# A nanobody against a PAAR domain from Spartinivicinus ruber

The target is a PAAR domain-containing protein from Spartinivicinus ruber, possibly one domain of a longer chain. The site combines a short strand near its C terminus with neighboring loops.

Target sequence: MQPICLLGDSCTGHADFPPRNNTGSDHYLVINGRPVHCVGHGWADHCNPVPVCHAGVLAAGSAYMTVNGNAVARIGDPISCGSQVATGDSYWVLD

Starting nanobody: DVQLVESGGGLVQPGGSLRLSCAASESISSTHNLAWYRQGPGEQRELVAVIRKDGRINYADSVKGRFTISRDNAKNMVYLLMSNLRPEDTAVYYCNRLSGEPWGQGTQVTVSS

Numbering runs sequentially along each chain rather than by an antibody scheme. All structures and outcomes here come from a prediction model and may not reflect real binding.

At the start, the binder's framework lies along the target's H27–N32 loop, CDR2 meets the target's Y91–D95 stretch, and CDR3 touches the target's M65 and T66. Each trial swaps binder residues in the parent sequence, meaning the best design so far, and its swaps are kept only if the variant ranks better.

## CDR2 and CDR3 around the target's M65 loop

What happens with R56T/Y59D/S99I?

The variant ranks worse. In CDR3, I99 rests against the target's Y64, which serine only grazed, and in CDR2, D59 adds a hydrogen bond to the target's Y91. However, T56 gives up arginine's contact with the target's M1, and the binder's R52 loses its salt bridge to the target's D95. The losses may outweigh the gains, but no single swap can be blamed.

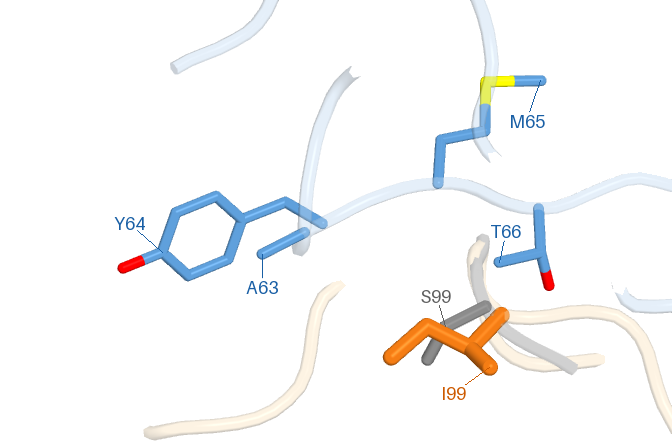
S99I beside the target's Y64, M65 and T66, with the old side chain gray, the new one orange and target residues blue. In every panel, a dashed line is a polar contact in that particular model; some don't hold up in repeat predictions, and the text doesn't count them.

How does D54L/Y59F/L98N fare?

It is computed to be strongly unfavorable, and the model cannot place the binder reliably. In the parent sequence, L98 lies against the target's M65 and pairs backbones with its T66. Polar asparagine may suit that greasy contact poorly, though the two CDR2 swaps could also contribute.

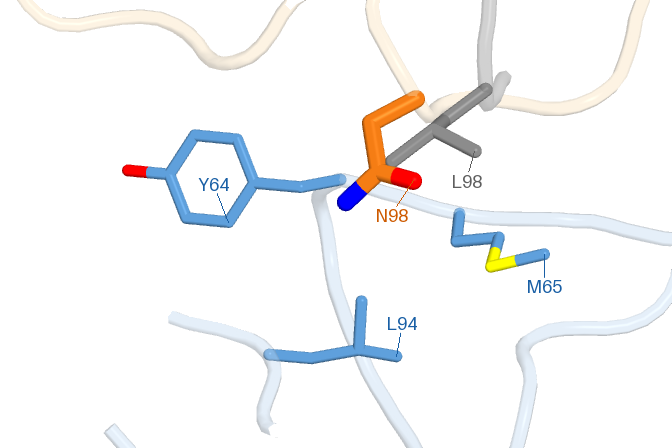
L98N with the target's Y64, M65 and L94.

What does L98E do alone?

It is predicted to be highly deleterious, leaving no trustworthy binding arrangement. This isolates position 98. Glutamate puts a charge where leucine met the target's M65, and shielding that charge from water is probably costly.

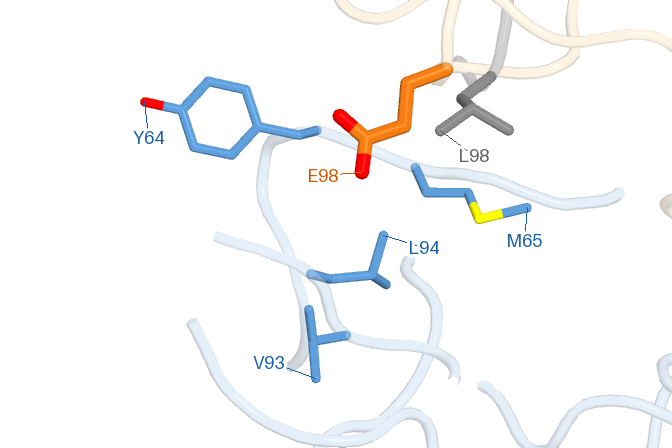
L98E near the target's M65, V93 and L94.

Where does N58D/L98G/S99R land?

It is far inferior by the score, with no dependable docking. The binder's N58 had hydrogen bonded to the backbone of the target's Y91 and lain against its Y91 and W92. Aspartate lacks the amide's hydrogen bond donor, glycine removes the side chain facing the target's M65, and arginine adds bulk and charge beside it. Any of these could matter.

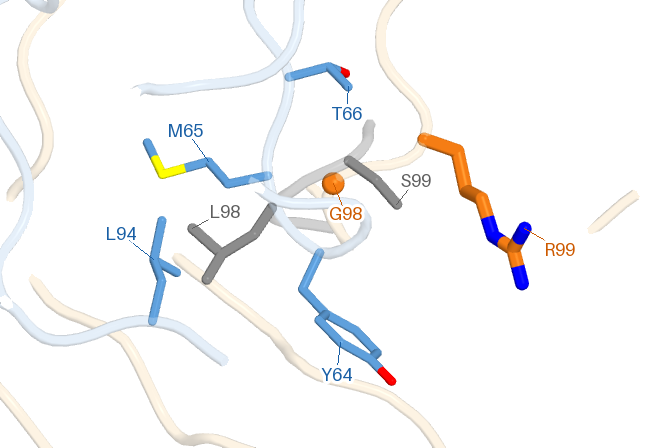
L98G/S99R laid onto the earlier design's pose, with the target's Y64, M65 and T66.

What comes of I57T/Y59L/L98F?

The calculation strongly disfavors it. T57 and L59 keep their predecessors' contacts with the target's Y91, but F98 now leans on the target's L94, losing the M65 contact and the backbone pairing with T66. The binder's R52 also loses its salt bridge, and its D61 a hydrogen bond to the target's N32, suggesting a disturbance across the interface.

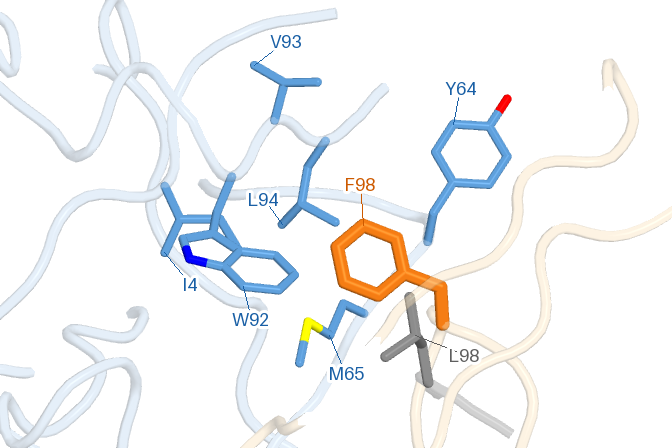
L98F among the target's M65, W92 and L94.

How is K53L/L98A/S99H judged?

It ranks much worse, and the complex becomes uncertain. The binder's K53 and S99 made only glancing contacts, so the shrinkage at 98 is a plausible cause: alanine offers the target's M65 little surface. The three swaps cannot be separated, however.

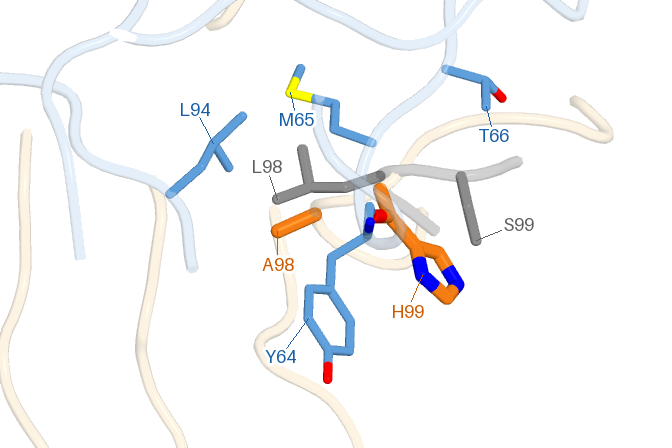
L98A/S99H with the target's Y64, M65, T66 and L94.

What is the result of R56W/N58S/L98Y?

The set is predicted to be very deleterious, with no reliable placement. It replaces the side chains touching the target's M1, its Y91 and W92, and its M65 all at once. Serine may be too short to do the work of N58, and the result says little about either aromatic swap individually.

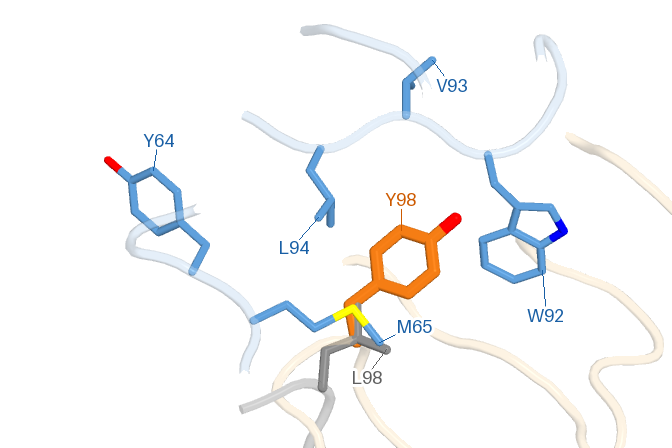
L98Y near the target's Y64, M65 and L94.

## CDR2 against the target's Y91 and W92

What follows from N33Q/N58E/Y59M?

This variant is greatly inferior by the score and finds no convincing fit. N33, in CDR1, only brushed the target's Y64, while Y59 bonded to the target's Y91 through its backbone, which methionine shares. That points tentatively to E58, whose carboxylate cannot donate a hydrogen bond as asparagine can.

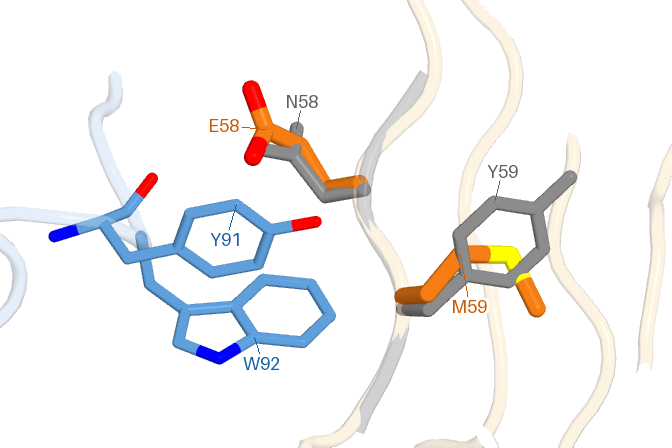
N58E/Y59M laid onto the earlier design's pose, beside the target's Y91 and W92.

What about N58M by itself?

It is computed to be very unfavorable, and this one swap is enough to leave the docking unresolved. Methionine could lie against the target's aromatic Y91 and W92, but cannot replace the hydrogen bond to the Y91 backbone. The position appears to need a compact amide as well as surface contact.

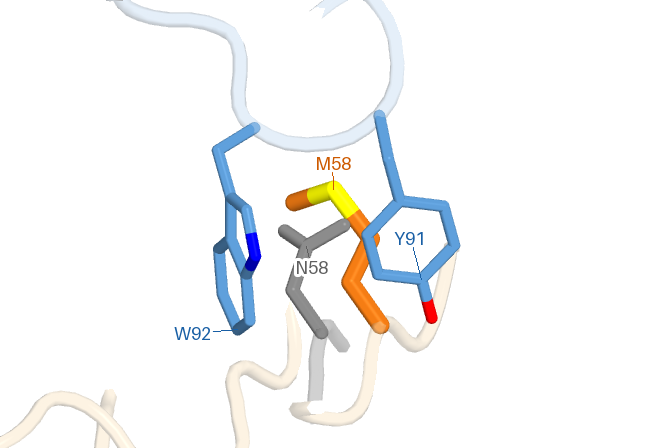
N58M facing the target's Y91 and W92.

How does K53I/N58W/Y59L compare?

It ranks far worse, without a credible complex. Three hydrophobic side chains enter CDR2, including a bulky tryptophan where asparagine fitted against the target's Y91 and W92. The result is consistent with a need for N58, although the other swaps may share responsibility.

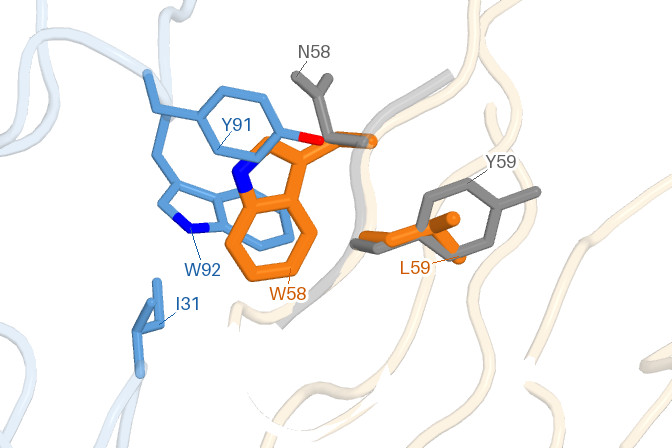
N58W/Y59L laid onto the earlier design's pose, with the target's I31, Y91 and W92.

What effect does V50G/R56K/I57S have?

It is heavily disfavored by the calculation, and the binder's position is left in doubt. Glycine removes the valine that sat against the target's W92, possibly opening a gap. Lysine keeps the charge near the target's M1, and serine replaces an isoleucine that hardly reached the target, so V50G is the likeliest, though unproven, cause.

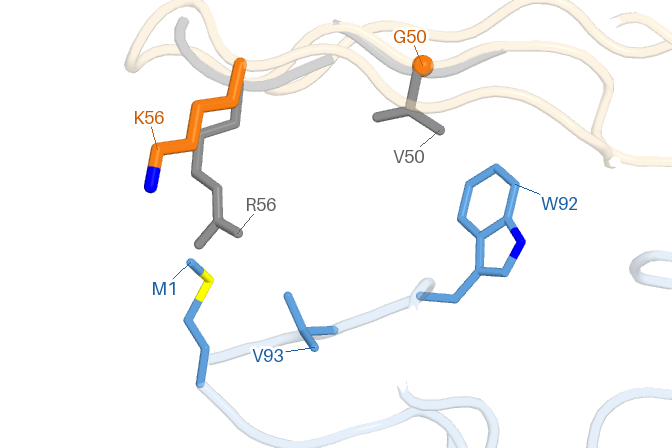
V50G/R56K laid onto the earlier design's pose, with the target's M1, W92 and V93.

How does K53Y/R56G/Y59F turn out?

It is predicted to be severely deleterious, and no clear binding mode emerges. Glycine removes the arginine that touched the target's M1 and may loosen CDR2. Since K53 scarcely met the target and Y59 bonded through its backbone, the contacts explain little more.

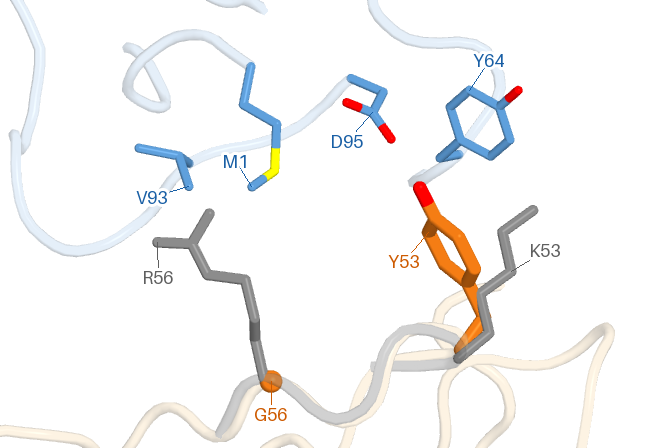
K53Y/R56G laid onto the earlier design's pose, near the target's M1, Y64 and D95.

## The CDR loops around the target's Y64 and C terminus

What does Y59W/L98S/S99I bring?

It is much inferior by the score, with no well-defined complex. Small, polar serine replaces the leucine against the target's M65, plausibly leaving that surface poorly covered. Added bulk at binder positions 59 and 99 does not compensate and may add to the cost.

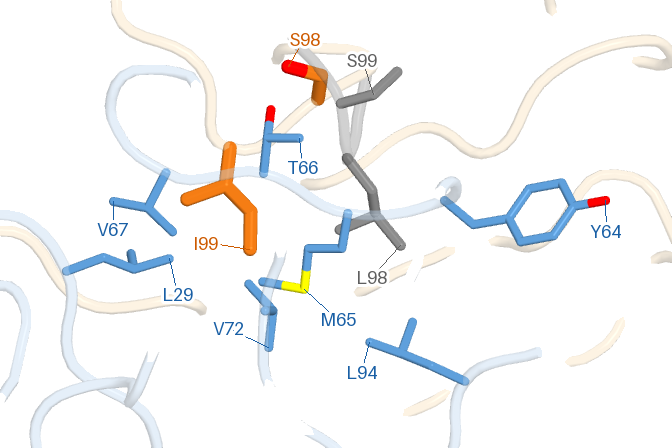
L98S/S99I laid onto the earlier design's pose, among the target's Y64, M65, T66 and L94.

How does D54E/N58H/S99G perform?

It ranks far worse and cannot be docked with confidence. The binder's D54 and S99 were peripheral, which draws attention to position 58. Histidine can donate a hydrogen bond, but its ring may not reach the target's Y91 backbone with asparagine's geometry.

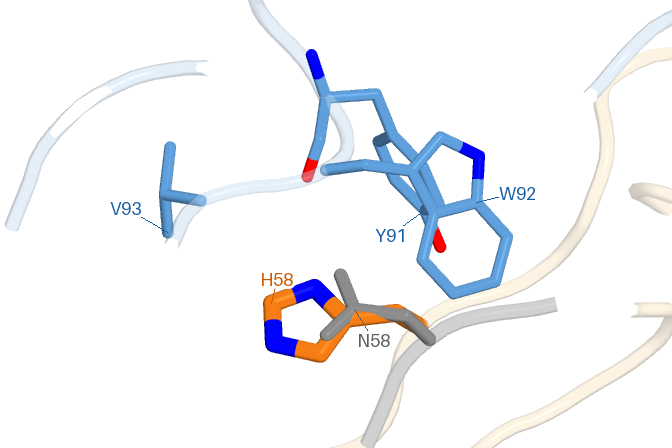
N58H beside the target's Y91, W92 and V93.

What does the single swap S99T do?

It is computed to be favorable and enters the parent sequence. Serine only skimmed the target's Y64–T66 loop, whereas threonine settles against Y64 and M65. Its extra methyl group probably improves the fit while retaining a hydroxyl. The binder's R52 loses its salt bridge to the target's D95, so that bridge is evidently dispensable here.

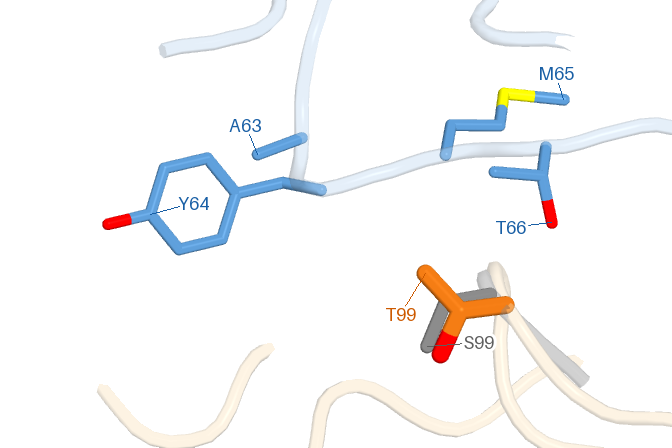
S99T against the target's Y64, M65 and T66.

With T99 in place, what does R52H/D54V/E101D do?

It is superior by the score, and all three swaps are carried forward. H52 trades arginine's hydrogen bond to the backbone of the target's V93 for contact with its M1, which V54 also brushes. The binder's R56 now reaches the target's V93, while D101 loses glutamate's faint touch on the target's N68 and G69. Closer nonpolar contact around CDR2 may explain the gain, but no swap is isolated.

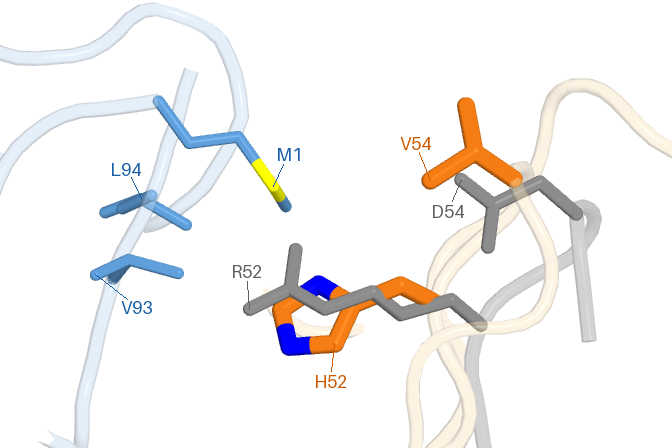
R52H/D54V near the target's M1, V93 and L94.

What is the outcome of N33Y/K53R/L98Y?

The calculation favors it, and the swaps are kept. Where N33 grazed the target's Y64, Y33 lies against Y64 and L94 and hydrogen bonds to both the backbone and side chain of the target's D95. Y98 preserves the contacts with the target's M65 and T66 and adds L94, while R53 makes no lasting contact.

Nearby, the binder's H32 meets the target's Y64 and its H52 bonds to D95. Its R56 leaves the target's V93, and its T99 loses a backbone bond to T66. The tyrosines probably help by covering hydrophobic surface, though neither is tested alone. L98Y ranked far worse alongside R56W/N58S, so its companions or the changed parent sequence evidently matter.

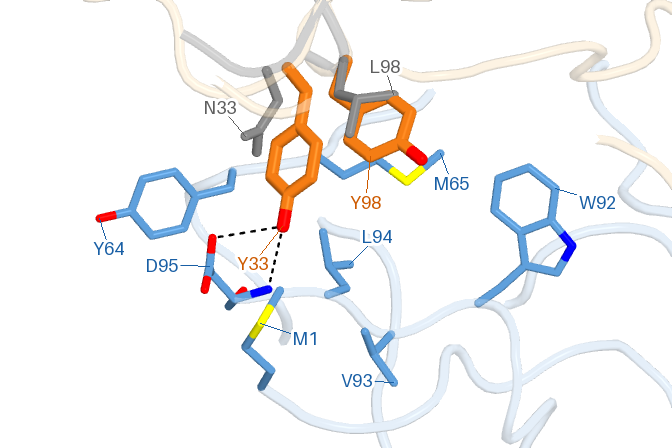
N33Y/L98Y with the target's Y64, M65, L94 and D95.

## The whole interface

The best design carries N33Y/R52H/K53R/D54V/L98Y/S99T/E101D. It ranks far better than the start, and its interface is predicted with confidence.

Final nanobody: DVQLVESGGGLVQPGGSLRLSCAASESISSTHYLAWYRQGPGEQRELVAVIHRVGRINYADSVKGRFTISRDNAKNMVYLLMSNLRPEDTAVYYCNRYTGDPWGQGTQVTVSS

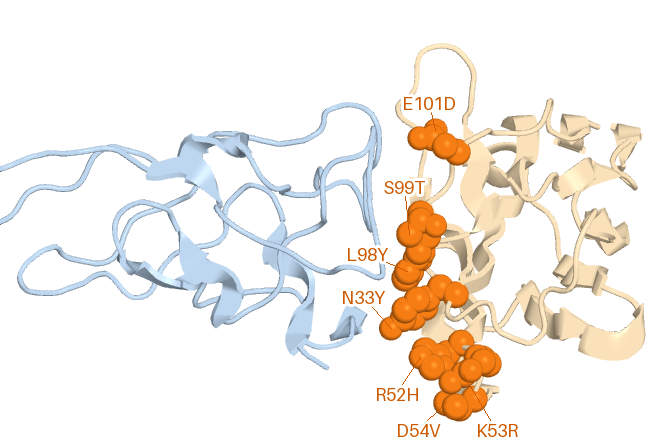
The final complex, with the target pale blue, the binder pale orange and side chains that differ from the start as orange spheres.

What does this target want from a binder?

The predictions favor an interface built on the binder's framework, where R45 and L47 pair backbones with the target's Y28–V30 stretch, supported by Y37, Q44, E46 and D61. These positions are never swapped, so their importance is inferred from contacts.

In CDR2, the predictions favor asparagine at 58, against the target's Y91 and W92. Every variant replacing it ranks far worse, including methionine alone. Keeping V50 on the target's W92 and R56 on its M1 also looks prudent, though that evidence comes from combined swaps.

In CDR3, position 98 appears to need a sizable, largely hydrophobic side chain that covers the target's M65 while keeping the backbone pairing with T66: leucine, or tyrosine in the final setting. Threonine is favored over serine at 99. In CDR1, tyrosine at 33 suits the target's Y64, L94 and D95 by combining a ring with a hydroxyl.

The calculations argue against glutamate at 98 and, less directly, against small or short polar residues there, removing the side chains at 50 or 56, or replacing the amide at 58.